On the surface covered by this binder, strands and loops meet. Greasy leucine, phenylalanine and proline side chains lie close to histidines, a lysine and an aspartate, and stretches of the target's own backbone are open to hydrogen bonds. The target is a competence protein from Priestia, and the binder is a small helical protein of 78 residues. Structures and outcomes here were all computed, so every statement about binding is a model's prediction, not a measurement.

Target sequence: MTNDENYQVGLTTKALIPMNDPVHCTKVLDEAGEYMLSKTCKQLLEEACIRELSTFKGSIAAVRKLFPYKQLTPLVISRSQAIIAFPTSSPNDYSCAWIFSSHVHTSHTLATVDPTSMLIHFKDGTFIPVKLSYYSLEKKLARAAVIRNYCLESPVVLA

Starting binder sequence: SDALDELIADYTPKQQKNAVKSARPNFYAGMSKRIILHEVRLVLKHSDDPEVIALARELKAEVLAAIAAGGDDGADDQ

Folding the sequences together gives this model.
Amino acid sequence: MTNDENYQVGLTTKALIPMNDPVHCTKVLDEAGEYMLSKTCKQLLEEACIRELSTFKGSIAAVRKLFPYKQLTPLVISRSQAIIAFPTSSPNDYSCAWIFSSHVHTSHTLATVDPTSMLIHFKDGTFIPVKLSYYSLEKKLARAAVIRNYCLESPVVLA
Amino acid sequence: SDALDELIADYTPKQQKNAVKSARPNFYAGMSKRIILHEVRLVLKHSDDPEVIALARELKAEVLAAIAAGGDDGADDQ
Repeated sequence: MTNDENYQVGLTTKALIPMNDPVHCTKVLDEAGEYMLSKTCKQLLEEACIRELSTFKGSIAAVRKLFPYKQLTPLVISRSQAIIAFPTSSPNDYSCAWIFSSHVHTSHTLATVDPTSMLIHFKDGTFIPVKLSYYSLEKKLARAAVIRNYCLESPVVLA
Repeated sequence: SDALDELIADYTPKQQKNAVKSARPNFYAGMSKRIILHEVRLVLKHSDDPEVIALARELKAEVLAAIAAGGDDGADDQ
């Protein structure tokens, strides 16, 4: 058992991957390494939103009002740090992973024999497979980039 | 592909090491052996770091042995 129960989603988080393990619910990919946690992806994301004085549901609702992204809406965890994660499927699916878009370098079609799978390369050189088509992944990355640009170019006046 | 080659060509030694370290659990989790081999070969093509080269050669040998034993990602699953 790892002693990772105090892990907090933050700027160095690259991905949250649900696990089919009796003890661990989430594998966290972080710039510092991998962590195996008993908390679910949803629990980790909700805790992160709360630390930013927000909620998961509230952040999704805000994005939906500002952008025409009604399905599989990217989650803004931190506007000030531009921490944005997108789901790989419905957030209610047991197999839904969360990818932190600022850590993604590019996506590649190395899994061309399986058009429903892609390989994500993170900026630090690590890579993972995701069960998304090329079009679906590019769409999710593009949407996350638009939202991130909004956070960076039009910062809310913090008075 | 050419896009992956260009990506890996710009890797620092740390990124090269991370790629090899990331490839190993993906290999054990059942990712295509040919995809893993391609990643590892590209790292070896572009690396001058002795630690990276040693790690990559070790993984390459494991993948090639698995391919030789008839365990491939479906290309040999006739």

In the starting model, the binder's first helix set Leu4 against the target's Leu110 and His121, and Leu7 against His105, His108 and His121. In the loop that follows, Tyr11 lay against Gly125. The second helix ran beside the target's backbone: Gln15, Asn18, Ser22 and Asn26 each had a side chain hydrogen-bonded to it, at Lys123, Asp124, Phe127 and Phe127 respectively, while Ala23 touched the Phe127 side of the site. Met31, in the next loop, met Leu119, Phe127 and Pro129. In the third helix, Ile36 touched Phe127, and Glu39 contacted both Phe127 and His121, with a hydrogen bond to the histidine.

Each step below tested one or two substitutions in the binder against the parent, the best design so far. A variant became the new parent only if it was predicted to bind better.

The first step took Leu4 to Asn, in helix 1. For this variant, the interface with the target was predicted to bind worse, so the parent kept Leu4. The leucine had rested on Leu110 and His121; the asparagine met His108 instead, the binder's pose shifted, and Glu39 lost its packing against His121. A likely reason is that a polar side chain was a poor substitute for a greasy one beside Leu110.

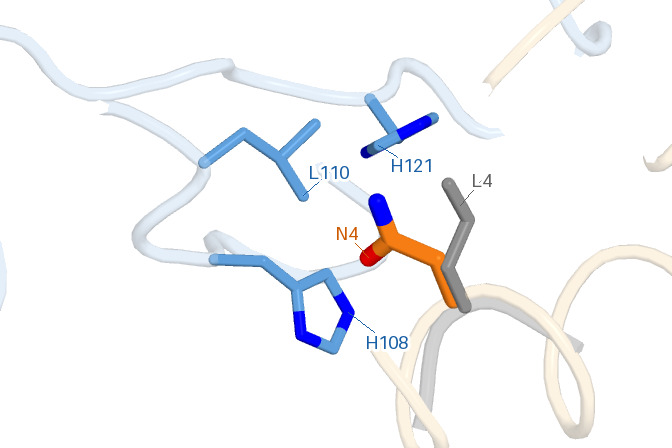
Leu4 to Asn, with the old side chain in gray, the new one in orange and the target's His108, Leu110 and His121 in blue. Dashes in these pictures mark polar contacts in a single prediction; the text counts only contacts that most of the models share.

The second step took Tyr11 to Phe, in the loop after helix 1. The change seemed to hurt predicted binding, and Tyr11 stayed. Both rings lay against the target's Gly125, so the listed contacts do not account for the loss. The two side chains differ only by a hydroxyl group, which suggests that this polar group was useful in some way the contacts do not show.

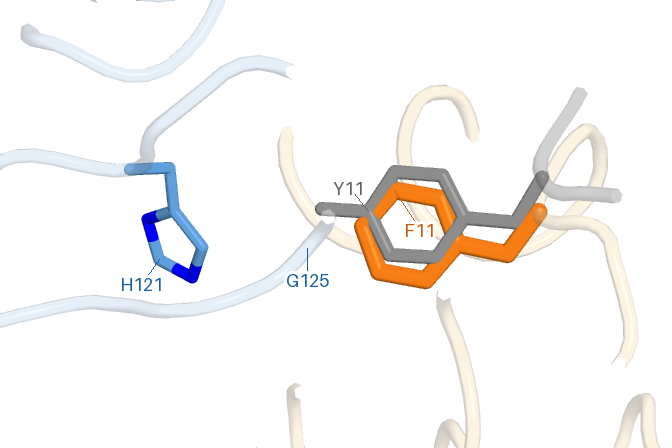
Tyr11 to Phe, beside the target's His121 and Gly125.

The third step took Leu7 to Thr, in helix 1. Think of it as a neutral substitution for predicted binding; the parent was unchanged. Leucine had packed against three histidines, 105, 108 and 121, while threonine made only light contact with the first two. Elsewhere, the binder's Gln15 gained contact with Gly125 and its Ile35 with Val113. Those gains may have made up for the smaller side chain.

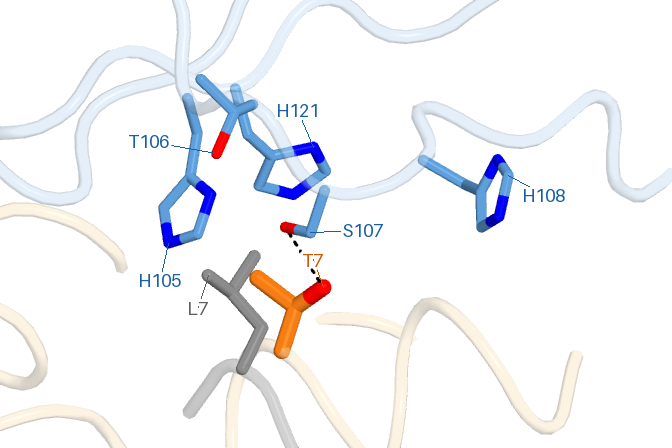
Leu7 to Thr, among the target's His105, Thr106, Ser107, His108 and His121.

The fourth step returned to the same position with Leu7 to Asp. Now, when it came to this substitution, predicted binding to the target got much worse, and Leu7 stayed. The model found no placement it could trust, so the contacts that aspartate might make cannot be read. Since uncharged threonine had been tolerated here, the negative charge is the likelier problem.

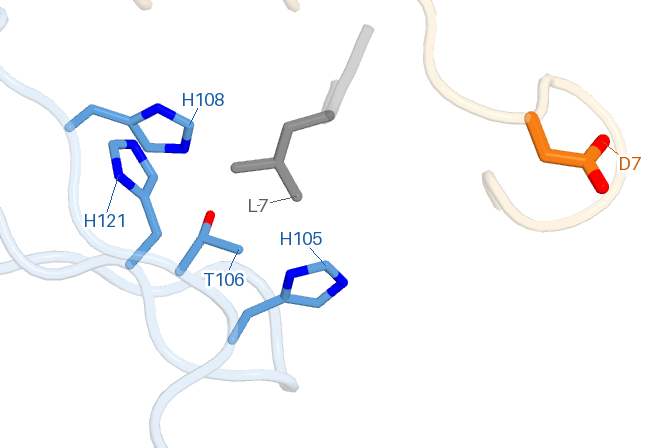
Leu7 to Asp, laid onto the earlier design's pose near the target's His105, Thr106, His108 and His121.

The fifth step took Ala3 to Gly, near the start of helix 1. By the model's reckoning, this variant was about as good a binder as the parent, which kept Ala3. Both residues made only slight contact with the target's His108. With so little side chain involved before or after, a small effect is unsurprising.

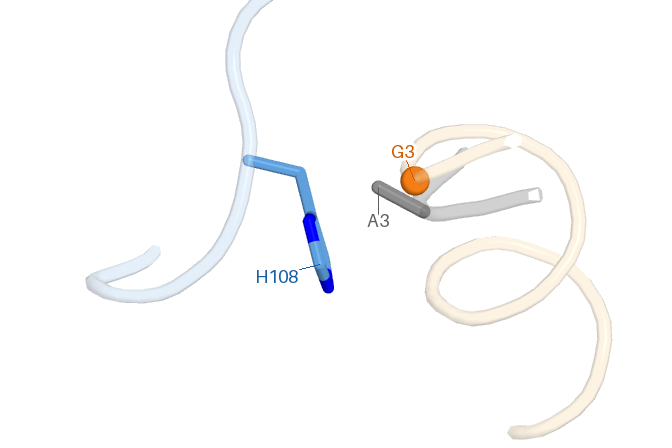
Ala3 to Gly, near the target's His108.

The sixth step took Gln15 to Tyr, in helix 2. For this variant, the interface was predicted to bind far worse, and Gln15 stayed. The glutamine had hydrogen-bonded to the backbone of Lys123 and packed against Asp124. With tyrosine the model gave no dependable pose, so the fate of those contacts is unknown. The large aromatic ring may simply have been too bulky for the space.

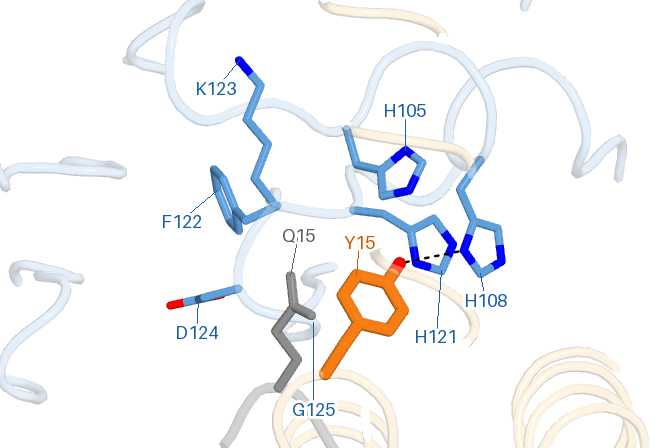
Gln15 to Tyr, around the target's His105, His108, His121, Phe122, Lys123, Asp124 and Gly125.

The seventh step combined Ala23 to Phe, in helix 2, with Glu39 to Leu, in helix 3. The pair seemed to hurt predicted binding badly, and neither substitution was kept. Ala23 had touched Phe127, while Glu39 had hydrogen-bonded to His121 and packed against both residues. The variant's pose was too uncertain to interpret. Phenylalanine is far larger than alanine, so crowding is one possible cause, but this pair cannot separate the two effects.

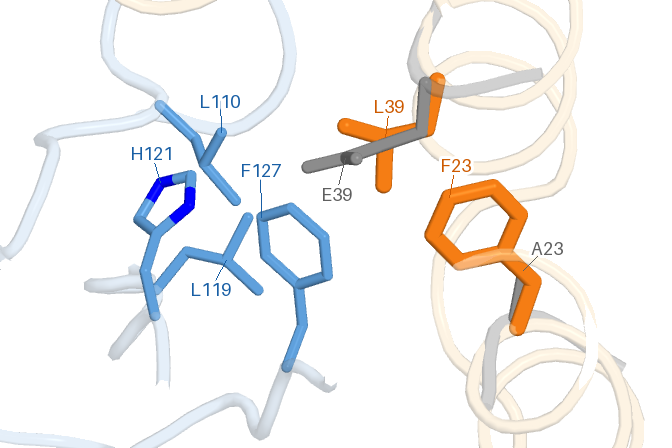
Ala23 to Phe and Glu39 to Leu, near the target's Leu110, Leu119, His121 and Phe127.

The eighth step combined Ala3 to Gly with Glu39 to Arg. Think of this pair as a large predicted upgrade to binding: both Gly3 and Arg39 were carried into the new parent. Arg39 kept the hydrogen bond to His121 and the packing against His121 and Phe127. Gln15 gained contact with Gly125, while Ile36 lost its packing on Phe127. Glycine alone had been neutral, which points towards position 39, though Arg39 was not tested alone. Removing glutamate's negative charge is a plausible reason, since the contacts themselves hardly changed.

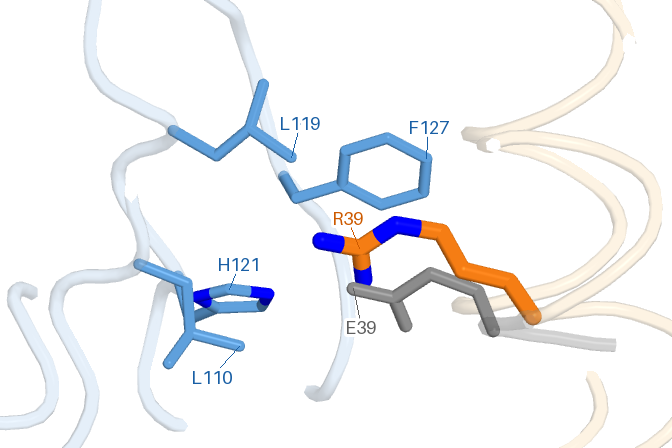
Glu39 to Arg, facing the target's Leu110, Leu119, His121 and Phe127.

The ninth step took Gln15 to Asn, in helix 2. Now, when it came to this substitution, predicted binding got much worse, and the parent kept Gln15. In the parent, Gln15 hydrogen-bonded to the backbone of Lys123 and packed against Asp124 and Gly125. Asparagine carries the same kind of polar group on a shorter side chain, but no reliable pose emerged, so the contacts cannot explain the size of the drop.

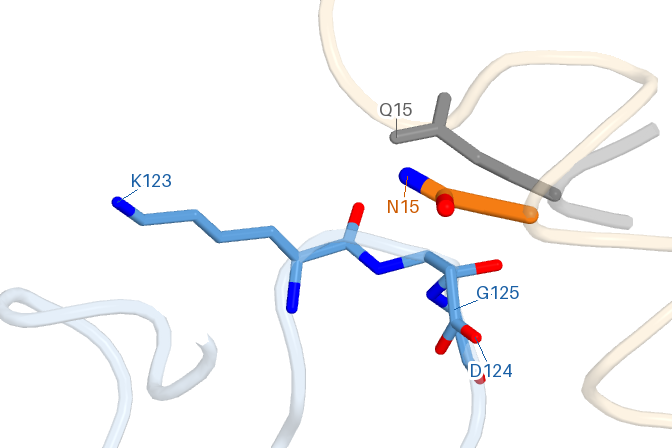
Gln15 to Asn, laid onto the earlier design's pose beside the target's Lys123, Asp124 and Gly125.

The tenth step combined Leu7 to Arg, in helix 1, with Ala23 to Gly, in helix 2. By the model's reckoning, this variant was a far weaker binder than the parent, and both original residues stayed. Leu7 had packed among His105, His108 and His121, and Ala23 against Phe127. The model could not place the variant with confidence. A large charged side chain in leucine's place is a plausible cause, but the loss cannot be assigned to either substitution.

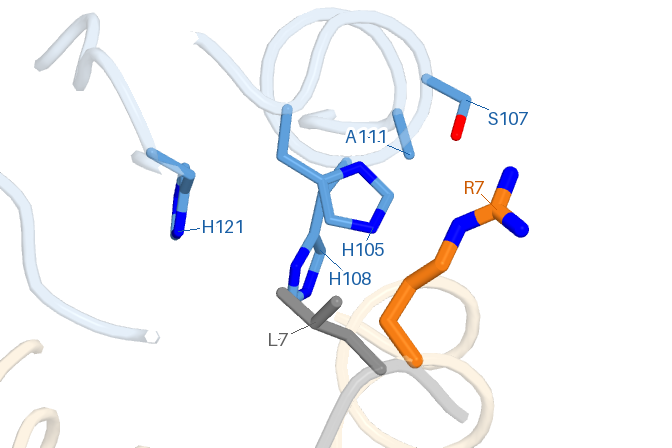
Leu7 to Arg, among the target's His105, Ser107, His108, Ala111 and His121.

The eleventh step took Pro25 to Thr, in helix 2. For this variant, the interface was predicted to bind better, and Thr25 joined Gly3 and Arg39 in the new parent. Proline had made slight contact with the target's Glu34; threonine lightly touched both Glu34 and Lys27. Meanwhile, Gln15 and Asn18 lost their packing on Gly125. A polar side chain may suit these two charged neighbors better, although such light contacts explain the gain only in part.

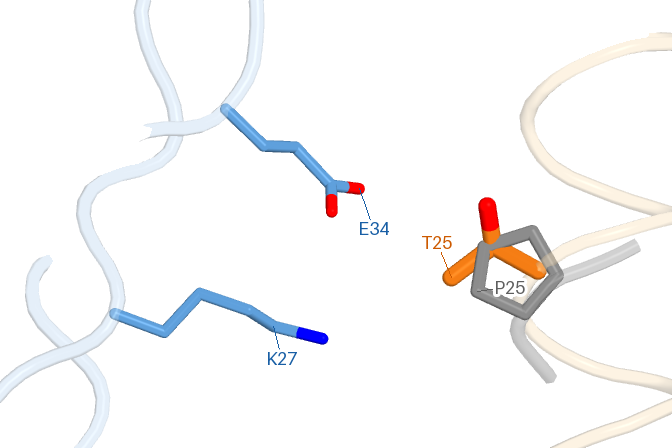
Pro25 to Thr, near the target's Lys27 and Glu34.

The twelfth step took Arg39 to Gln, in helix 3. This change seemed to do almost nothing to predicted binding, and Arg39 stayed. Glutamine kept the packing against Phe127 but lost both the hydrogen bond and the packing at His121. The even result suggests that the contact with His121 was not essential.

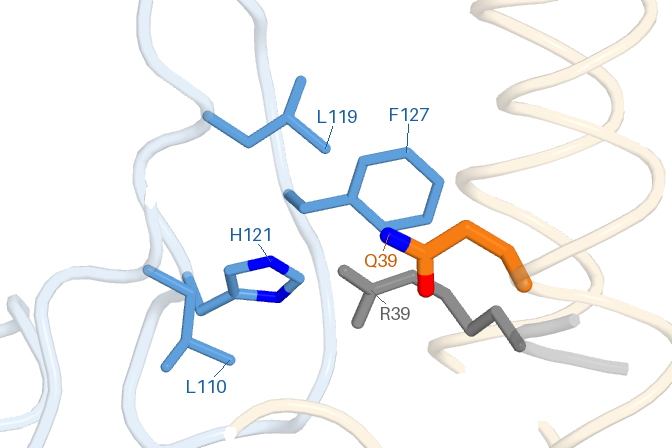
Arg39 to Gln, near the target's Leu110, Leu119, His121 and Phe127.

The thirteenth step combined Ser1 to Gln, in the loop at the binder's start, with Arg39 to Ile. Think of the pair as neutral for predicted binding; neither was carried forward. Ser1 had no steady contact with the target, and Gln1 only grazed Leu110. Ile39 packed against Phe127 without touching His121. A greasy side chain can rest well against phenylalanine, which may be why the loss at the histidine cost so little.

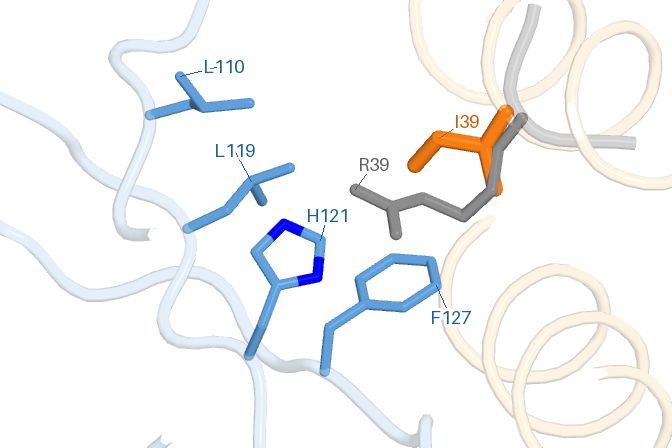
Arg39 to Ile, near the target's Leu110, Leu119, His121 and Phe127.

The fourteenth step combined Asp2 to Thr, in the same starting loop, with Gln15 to Val, in helix 2. Now, when it came to this pair, predicted binding stayed about where it was, and the parent did not change. Residue 2 had no steady contact with the target before or after. Val15 still packed against Asp124 but gave up the hydrogen bond to the backbone of Lys123, and Asn18 lost its packing on Thr126. That bond, then, was probably not indispensable.

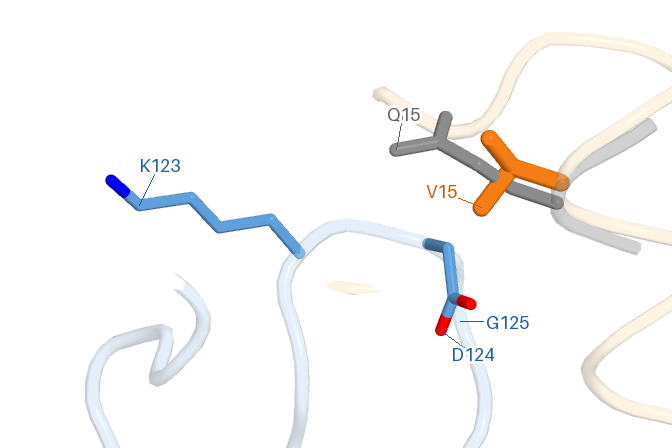
Gln15 to Val, beside the target's Lys123, Asp124 and Gly125.

The fifteenth step combined Asn18 to Tyr, in helix 2, with Ile36 to Val, in helix 3. By the model's reckoning, this variant was a far weaker binder than the parent, so Asn18 and Ile36 stayed. Asn18 had hydrogen-bonded to the backbone of Asp124 and packed against Thr126, while Ile36 only brushed Phe127. No trustworthy pose was available for the variant. Tyrosine's bulk is the more obvious disturbance, but the two substitutions were never separated.

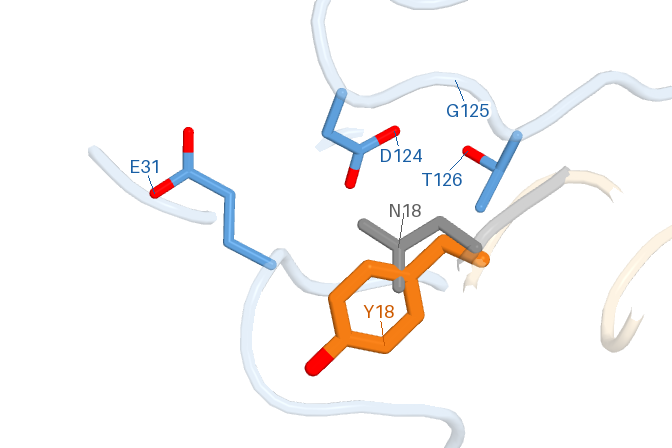
Asn18 to Tyr, laid onto the earlier design's pose near the target's Glu31, Asp124, Gly125 and Thr126.

The sixteenth step took Asn26 to Gln, in helix 2. For this variant, the interface was predicted to bind about as well as before, and Asn26 stayed. Both side chains hydrogen-bonded to the backbone of Phe127 and packed against that residue. The two share the same polar group, which probably explains the even result.

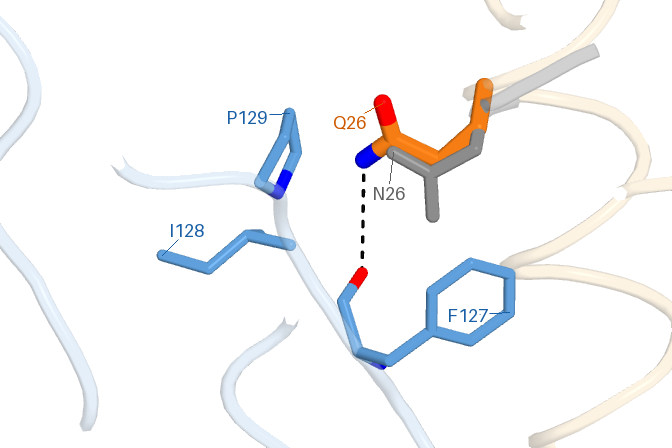
Asn26 to Gln, beside the target's Phe127, Ile128 and Pro129.

The seventeenth step took the same residue, Asn26, to Ile. The change seemed to hurt predicted binding severely, and Asn26 stayed. Isoleucine packed against Phe127 and Pro129 but made no hydrogen bond to the backbone of Phe127. Gln15 and Asn18 gained contact with Gly125, and Arg39 with Leu119, while Met31 lost its packing on Phe127. Losing the polar link to the backbone is the likeliest reason, as added greasy contact did not compensate.

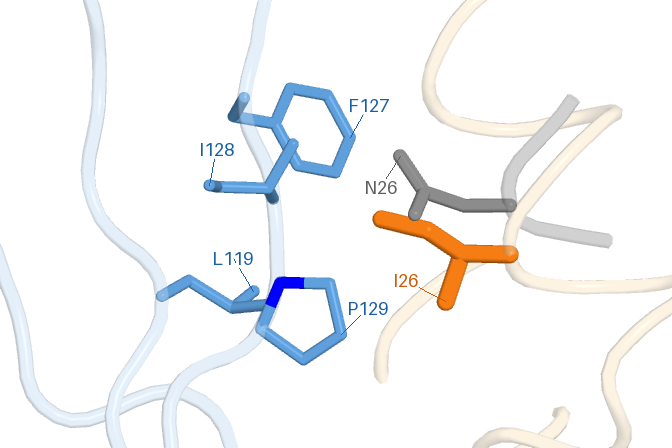
Asn26 to Ile, beside the target's Leu119, Phe127, Ile128 and Pro129.

The eighteenth step took Arg39 to His, in helix 3. Think of it as another neutral substitution for predicted binding; Arg39 stayed. Histidine kept the hydrogen bond to His121 and the packing against Phe127, losing only the packing against His121. With most of the contact intact, little change would be expected.

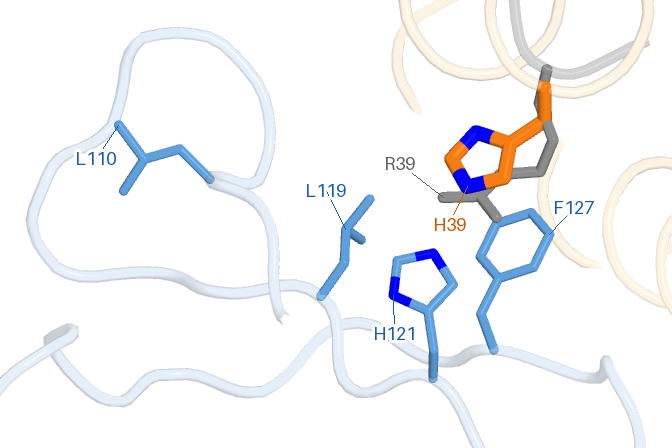
Arg39 to His, near the target's Leu110, Leu119, His121 and Phe127.

The best design overall was therefore the parent from the eleventh step, carrying Ala3 to Gly, Pro25 to Thr and Glu39 to Arg. It was predicted to bind far better than the starting design, with a confidently modelled interface.

Final binder sequence: SDGLDELIADYTPKQQKNAVKSARTNFYAGMSKRIILHRVRLVLKHSDDPEVIALARELKAEVLAAIAAGGDDGADDQ

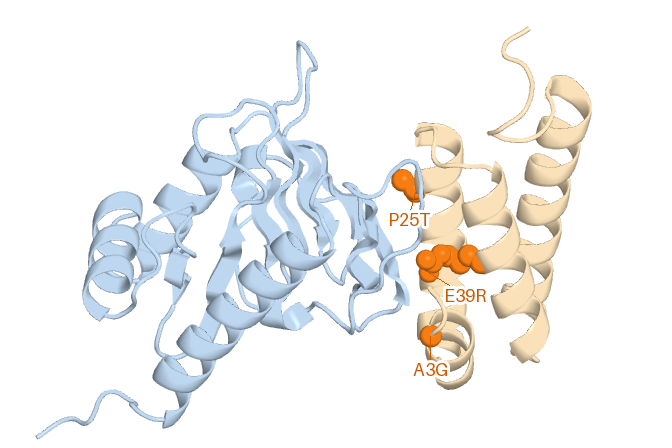
The whole final complex, with the target in pale blue, the binder in pale orange and the side chains that differ from the start as orange spheres.

Taken together, the predictions favor a binder that pairs greasy contacts with hydrogen bonds to the target's exposed backbone. In helix 1, they favor a greasy residue at position 4, near Leu110 and His121. Position 7, among the histidines, accepted leucine or threonine but not aspartate; arginine there remains doubtful, because it was tested only alongside a change at 23. At position 11, tyrosine was favored over phenylalanine.

In helix 2, position 26 wants a side chain that can hydrogen-bond to the backbone of Phe127: asparagine and glutamine served equally, and isoleucine did not. Position 15 is harder to read. Glutamine worked, valine held level when paired with a change at 2, and tyrosine and asparagine both failed, so neither size nor hydrogen bonding alone gives a rule. Threonine was favored over proline at 25. Keeping Ala23 and Asn18 is the cautious choice, since changes there appeared only in failed pairs.

In helix 3, position 39 faces His121 and Phe127. Arginine, glutamine, histidine and isoleucine all came out about level, the last alongside a change at 1, whereas replacing the original glutamate accompanied a large predicted gain. The shared feature is the absence of a negative charge, so an acidic residue is the one to avoid there.